Interviewer: What surface of the mRNA interferase EndoA does this nanobody cover?

Designer: A patch of strands bearing hydrophobic side chains, bordered by loops with charged groups and exposed backbone. Every structure and binding verdict here comes from prediction, not measurement.

Interviewer: The target sequence is: MEMELKKYDIVIADFGEDEFAGEQAGVRPCVIIQNNTGNKHSCTTIVMALTTKIKKLRQPTHFLLIPGSDNGLRQESMVLGECIRQISKERIIGKIGSVENTDDRSEIKRVYNANFGED

The starting nanobody, numbered sequentially along its chain, is: QVQLQESGGGLVQTGGSLRLSCKASGRTSGIYSMAWSRQAPGKQREFVASISLKTGKAYYSGSVKGRFTVSRDNAKETVYLQMNDLKPEDSAVYYCAAAVRESGAGNSEFRIYWGRGTQVTVSS

Here is the predicted structure of the unmutated complex.
């Protein structure tokens, strides 16, 4: 009954209204970062938000993802490694593509690790 | 602004086929994805299928995979849902949705538009 989600899918999700300053809100693209066992069995998933509002290019938790043949993006989008959120699958309207490029996948891992990985 | 109009619903026997259409009009150049959802009486709306308008790749729910096919006619800004091997549990109102890039309230970069739906009834 639920949408089939895989790690590295690019989806459009509705985060709702911004009730507190600084939280990501509104309808926006996200990359799925939850493992696929969780994606198969849970009503929720885990995402990193994307934005076309390109700022702070040197921040270690940011990766500028370029439109590619498989990812469904039409504009450069910043992957925000600091904007990790569990969401209900019901917030997802549809998939627009997937990150298939291995270098891009490595960069998504890097920005996750920049935030949580090494001490 | 985007408007979506579904058509092609109707009554069909178990095992039969129907083809739904969803025509997008208005500012359609910003549409990234179009999707089909359905809702049966007393149930929550559920995802059926979607298509990325850039990649052309289609995505399906497990309950319809292998039986339904979503496709797009770029020249007419129309998406289709070919429904084969229909079952009584496929009976529902089918809604088309579009994820459209545009500025919105707050941090929104996209807006979701919904059609009014088309009824599909599968008799046994």
């Amino acid at each position: 009954m639920e949408m089939e989600l895989k790690k590295y899918d690019i989806v459009i999700a509705d985060f709702g209204e911004d009730e507190f300053a600084g939280e990501q809100a509104g309808v926006r693209p996200c990359v799925i970062i939850q493992n696929n066992t969780g994606n198969k069995h849970s009503c929720t998933t885990i995402v990193m938000a994307l934005t076309t509002k390109i700022k702070k290019l040197r921040q270690p938790t940011h990766f500028l993802l370029i439109p590619g043949s498989d990812n469904g993006l039409r504009q450069e989008s910043m992957v925000l490694g600091e904007c990790i959120r569990q969401i209900s699958k019901e917030r997802i309207i549809g998939k627009i593509g997937s990150v298939e490029n291995t270098d891009d996948r490595s960069e998504i891992k890097r920005v996750y690790n920049a935030n949580f990985g090494e001490d | 602004q985007v408007q979506l109009q579904e058509s092609g619903g109707g009554l069909v026997q178990t095992g039969g086929s129907l083809r739904l259409s969803c025509k997008a009009s208005g500012r359609t150049s910003g549409i990234y994805s179009m999707a089909w959802s359905r809702q049966a009486p007393g149930k929550q709306r559920e995802f059926v299928a979607s298509i990325s308008l850039k990649t052309g790749k289609a995505y399906y729910s497990g309950s319809v995979k292998g039986r339904f096919t979503v496709s797009r006619d770029n020249a007419k800004e129309t998406v289709y849902l070919q429904m084969n091997d229909l079952k009584p549990e496929d009976s529902a109102v089918y809604y088309c949705a579009a994820a459209v890039r545009e500025s919105g309230a707050g941090n929104s970069e996209f807006r979701i538009y919904w059609g009014r739906g088309t009824q599909v009834t599968v008799s046994s």

In which direction do Ser52 to Asn and Thr55 to Ser, in the binder's CDR2, push binding?

Designer: Nowhere; predicted binding stays about level. Asn52 keeps the hydrogen bond to target Ile96's backbone but stops packing there, while binder Tyr59 starts, perhaps compensating. Position 55 only grazes the target either way. Neither substitution is kept.

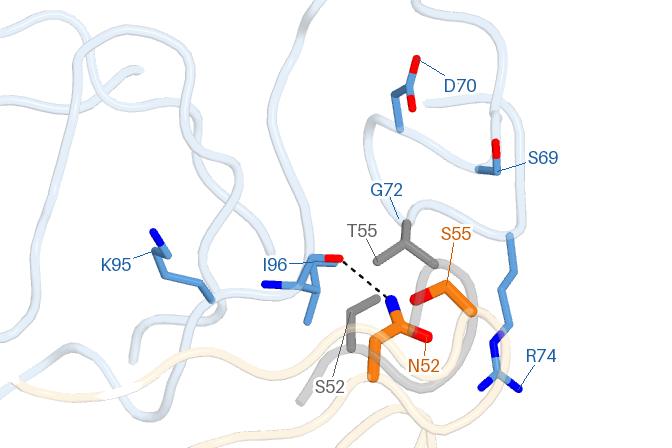
Ser52 to Asn and Thr55 to Ser near target Ser69 and Ile96, with old side chains gray, new ones orange and target residues blue. Here and below, any dashes link polar atoms that lie close in one sampled model; the discussion ignores those that don't recur across predictions.

Interviewer: Compared with the start, do Tyr32 to Gln in CDR1 and Asn107 to Glu in CDR3 improve binding?

Designer: No, predicted binding declines. Glu107 keeps the backbone hydrogen bond to target Arg28. Gln32 gains a bond to target Gly72 but gives up the ring's packing on target Ile96, a possible cost.

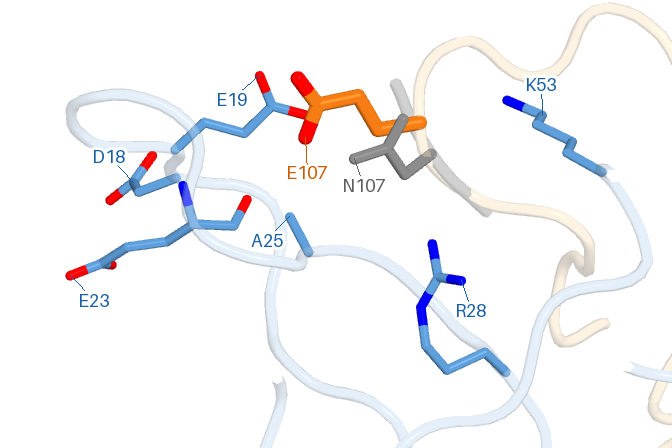
Asn107 to Glu near target Glu19 and Arg28.

Interviewer: For the variant with Tyr32 to Leu and Tyr59 to Phe, which way does binding move?

Designer: Sharply downward in the prediction, with no reliable placement. Tyr32 rested against target Arg74 and Ile96, and CDR2's Tyr59 against target Lys95. Losing the first's ring or the second's hydroxyl could matter.

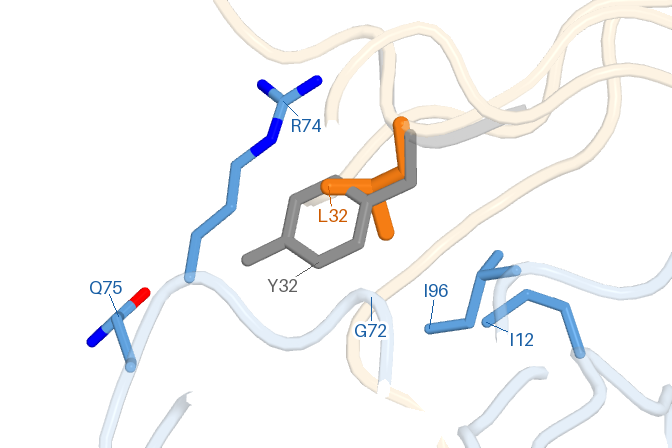
Tyr32 to Leu, overlaid on the earlier pose, near target Arg74 and Ile96.

Interviewer: If we introduce Tyr32 to Ala and Lys54 to Arg, should we expect improvement?

Designer: No, expect a decline. Arg54 in CDR2 preserves the bonds to target Gly68 and Leu73 and adds packing. Ala32, probably too short, makes no lasting contact.

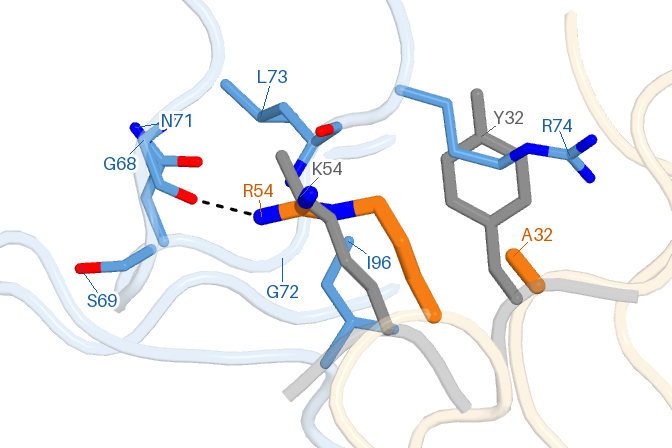
Lys54 to Arg and Tyr32 to Ala near target Gly68, Leu73 and Arg74.

Interviewer: Where do Ser52 to Leu and Arg101 to Glu push binding?

Designer: Strongly upward, as modelled. In CDR3, Arg101 bonded to target Thr52 and Gln75; Glu101 instead forms a salt bridge with target Arg74. Leu52 gives up a hydrogen bond but lays a hydrophobic side chain against target Ile96. Either match could explain the gain, and both carry forward.

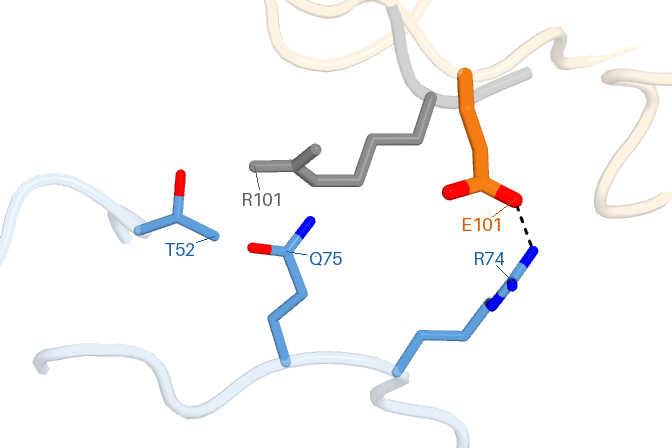
Arg101 to Glu near target Thr52, Arg74 and Gln75.

Interviewer: Against this best design so far, do Tyr32 to Leu and Glu109 to Asp improve binding?

Designer: No, computed binding falls steeply. Leu32 still packs but lacks tyrosine's bond to target Gly72. In CDR3, Asp109 retains the salt bridge with target Arg28, yet binder Lys57 and Tyr59 lose polar contacts. The shorter acid may tug the binder out of position.

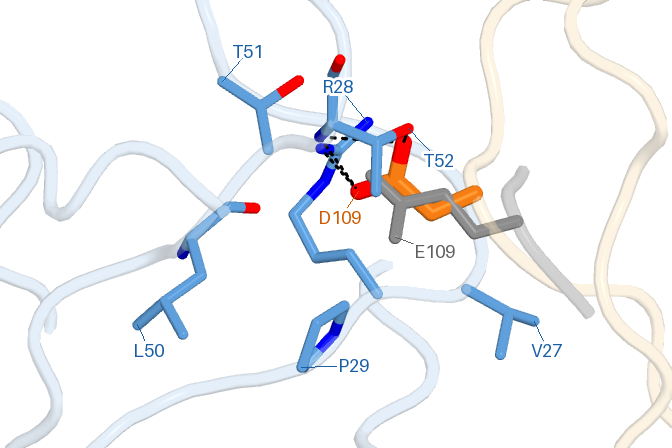
Glu109 to Asp near target Arg28 and Thr52.

Interviewer: For Phe110 to Ile with Ile112 to Leu, both in CDR3, what is the direction of any change?

Designer: Far downward, by prediction. Phe110 lay against target Ile12, Val27 and Pro29, pairing backbones with Val27. Ile110 loses Ile12 and that pairing, and the binder shifts, although Leu112 keeps its partners. A smaller, branched side chain may fill this patch poorly.

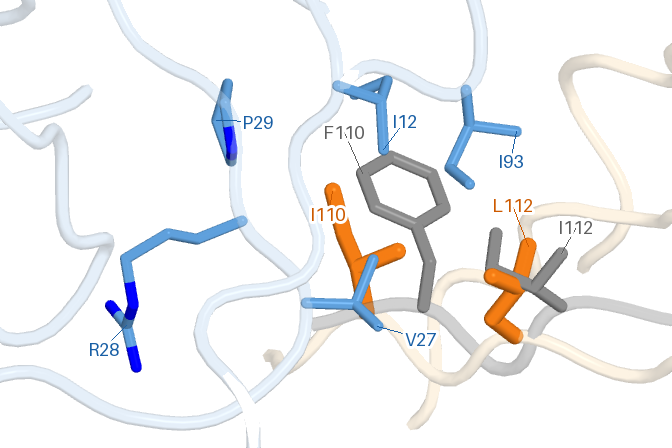
Phe110 to Ile and Ile112 to Leu near target Ile12, Val27 and Ile93.

Interviewer: Should we expect improvement from Tyr59 to Ser and Phe110 to Leu?

Designer: No, expect a large decline. Two aromatic rings go, including Tyr59's, which lay along target Lys95 to Gly97. Lost packing is a plausible cause, but the new contacts are too uncertain to read.

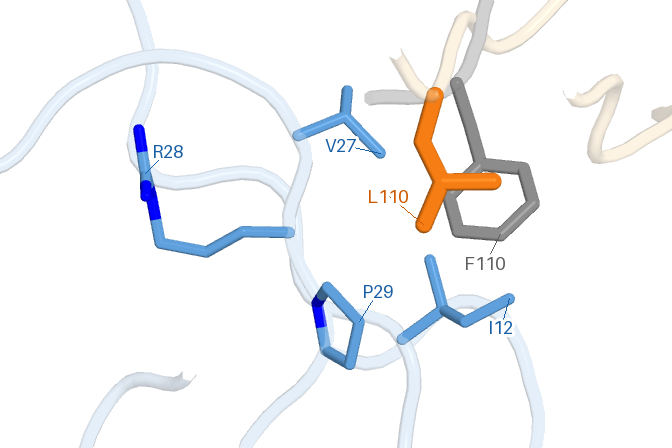
Phe110 to Leu near target Ile12, Val27 and Pro29.

Interviewer: In which direction do Ser108 to Ile and Phe110 to Tyr push binding?

Designer: Steeply downward in the model. Ile108 cannot make serine's hydrogen bond to target Val27 and moves to target Thr52 and Gln75. Tyr110 loses target Ile12 and the backbone pairing. Binder residues 105 to 107 also lose bonds, suggesting that CDR3 rearranges.

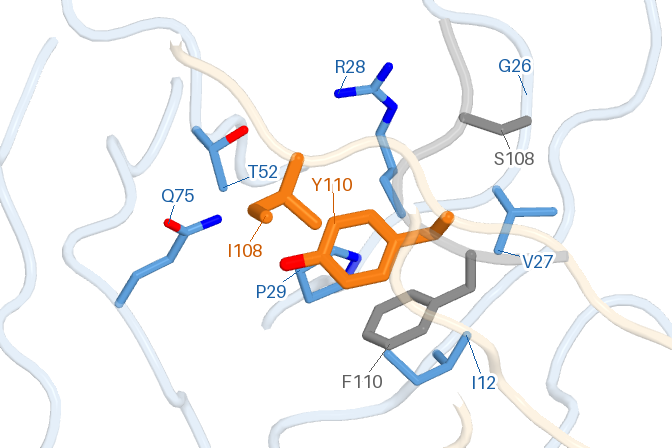
Phe110 to Tyr and Ser108 to Ile near target Val27, Thr52 and Gln75.

Interviewer: Does Tyr32 to Leu with Phe110 to Asp beat the best design so far?

Designer: No, predicted binding is much weaker, and no dependable arrangement emerges. Both rings' contacts are at stake, and aspartate would put a charge against hydrophobic target Ile12 and Val27, which is probably costly.

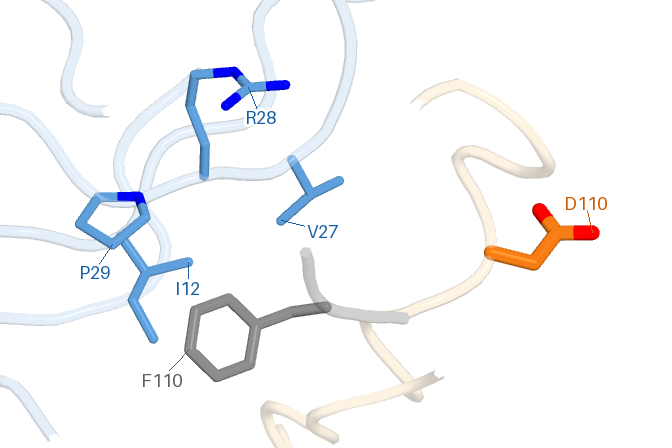
Phe110 to Asp, overlaid on the earlier pose, near target Ile12 and Val27.

Interviewer: For the Ser108 to Gln and Ile112 to Phe variant, which way does binding go?

Designer: Modelled binding deteriorates greatly. Ser108 sat against target Gly26 and Val27, and Ile112 against target Val27 and Ile93. Larger side chains may crowd these spots, though the variant's placement is unresolved.

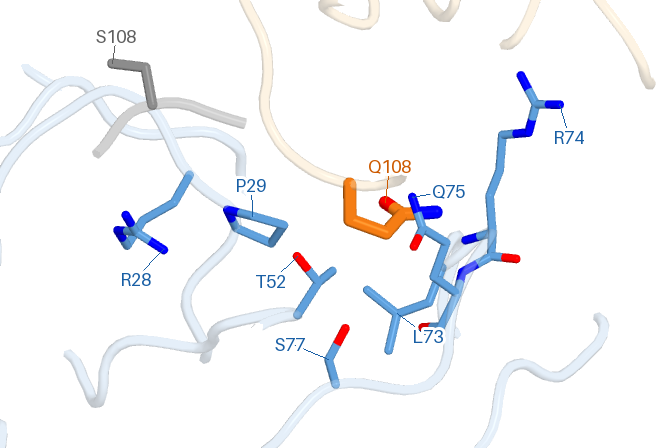
Ser108 to Gln, overlaid on the earlier pose, near target Thr52 and Gln75.

Interviewer: If we introduce Ser33 to Gln and Ala105 to Pro, should the binder improve?

Designer: No, expect a severe drop, with no trustworthy structure. CDR1's Ser33 skimmed target Ile12 and Ile96, while CDR3's Ala105 bonded through its backbone to target Lys53. Glutamine may be too polar there, or proline may distort the loop.

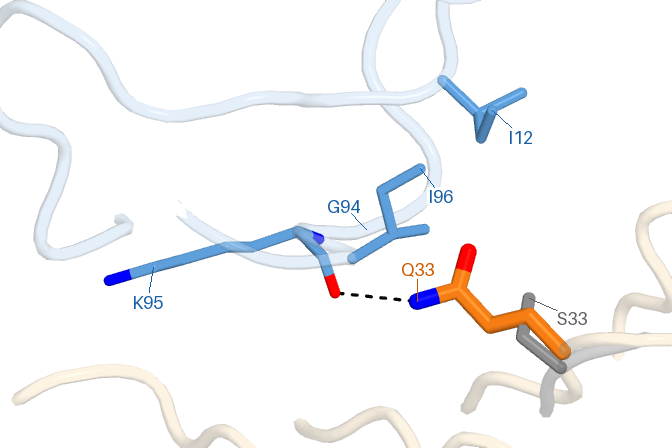
Ser33 to Gln near target Ile12 and Ile96.

Interviewer: Which way do Lys57 to Arg and Ser108 to His push binding?

Designer: Downward, as predicted. Arg57 in CDR2 preserves the salt bridge with target Asp70. His108 still bonds to target Val27 but no longer nestles against it, and binder Tyr59 loses its bond to target Ile96. The fit may be looser.

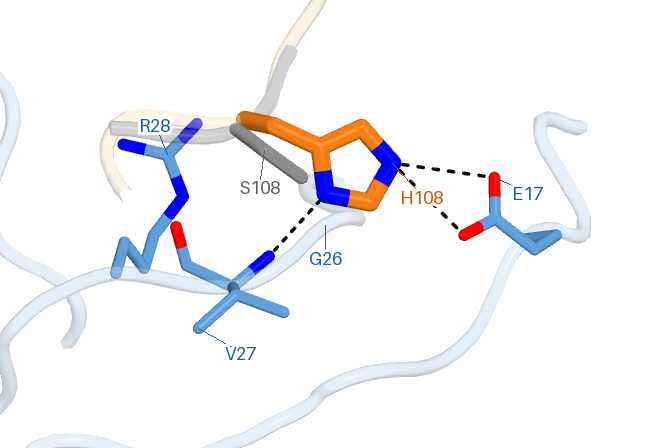
Ser108 to His near target Gly26 and Val27.

Interviewer: Do Ser50 to Leu and Asn107 to Val improve on the best design so far?

Designer: No, computed binding declines heavily. CDR2's Ser50 bonded to target Lys95's backbone, and Asn107's backbone to target Arg28. Leucine removes a hydroxyl and valine may strain the loop, but without a credible pose the cause stays open.

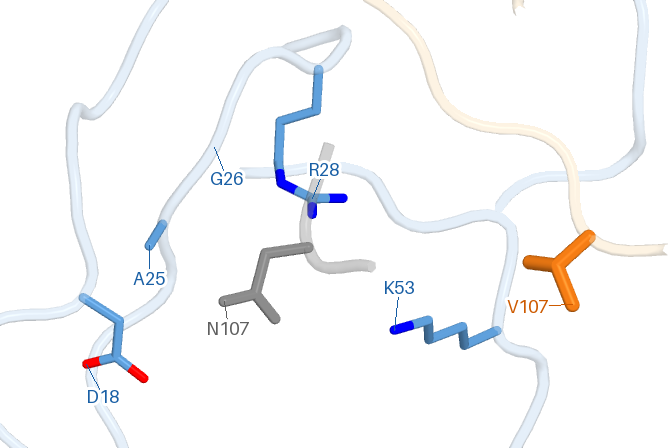
Asn107 to Val, overlaid on the earlier pose, near target Arg28 and Lys53.

Interviewer: For Ser50 to Trp with Ala97 to Leu, what is the direction of any change?

Designer: Far downward in the prediction. Trp50 keeps a bond to target Lys95 and adds packing on target Ile12, Ile93 and Gly94, while CDR3's position 97 remains marginal. However, framework Gln44 and Arg45 of the binder let go of target Glu90, so the added bulk may pry that edge away.

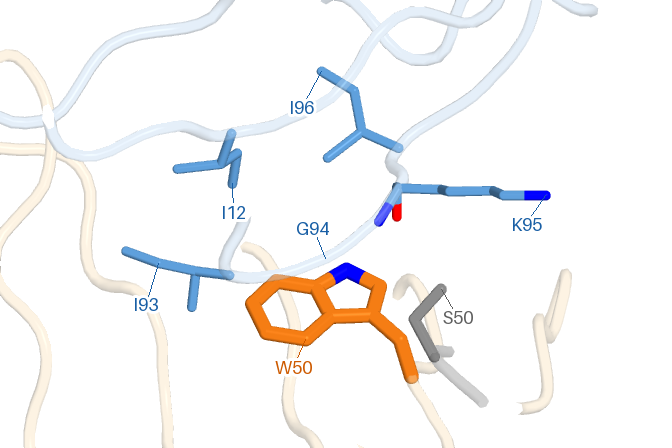
Ser50 to Trp near target Ile12, Ile93 and Lys95.

Interviewer: With Ser33 to Phe and Phe110 to Tyr, should we expect improvement?

Designer: Yes, improvement is expected, and both are kept. Phe33 packs against target Ile12, Ile93 and Ile96, plausibly covering hydrophobic surface that serine left open. Tyr110 retains target Ile12 and the Val27 backbone pairing, both of which it lost alongside Ile108. Its fit seems to depend on its neighbours, and neither substitution can take sole credit.

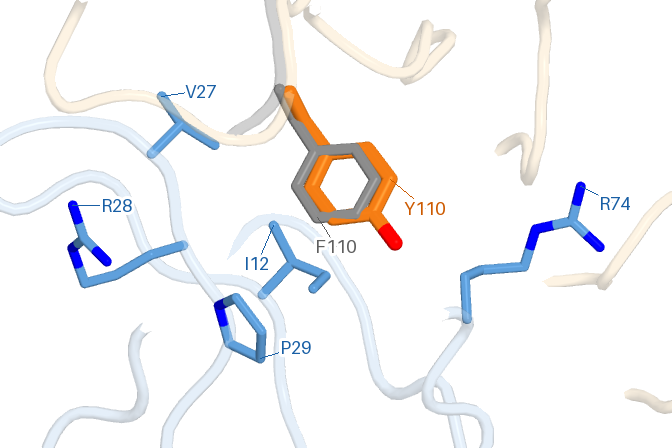
Phe110 to Tyr near target Ile12, Val27 and Pro29.

Interviewer: Which design is best overall?

Designer: The one combining Ser33 to Phe, Ser52 to Leu, Arg101 to Glu and Phe110 to Tyr. It is predicted to bind far better than the start, with a confidently modelled interface: QVQLQESGGGLVQTGGSLRLSCKASGRTSGIYFMAWSRQAPGKQREFVASILLKTGKAYYSGSVKGRFTVSRDNAKETVYLQMNDLKPEDSAVYYCAAAVEESGAGNSEYRIYWGRGTQVTVSS

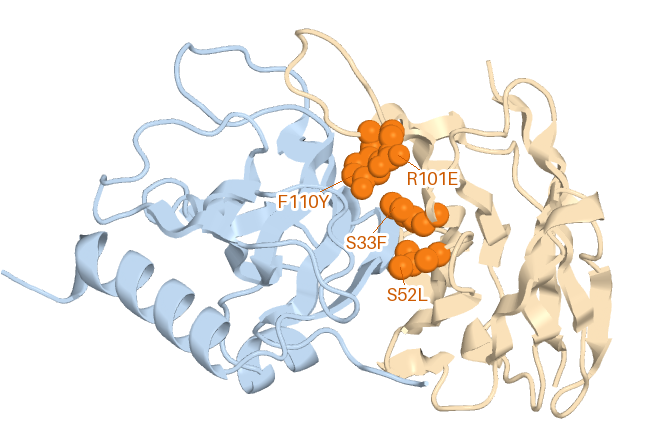
The final complex, with the target pale blue, the binder pale orange and side chains differing from the start as orange spheres.

Interviewer: What does this target want from a binder?

Designer: The predictions favor hydrophobic cover over target Ile12, Val27, Ile93 and Ile96, supplied by aromatic rings at binder positions 33 and 110, plus Leu52 and Ile112. Around that core they favor complementary charges: binder Glu101 with target Arg74, binder Glu109 with target Arg28, and binder Lys57 with target Asp70. The binder's Tyr32 and Tyr59 combine packing with hydrogen bonds to the target's backbone, which its small Ser50 and Ser108 also bond to.

Because the substitutions come in pairs, individual blame is tentative. Still, the predictions argue against removing the binder's rings at 32, 59 or 110, enlarging 50 or 108, or breaking CDR3's backbone pairing with target Val27.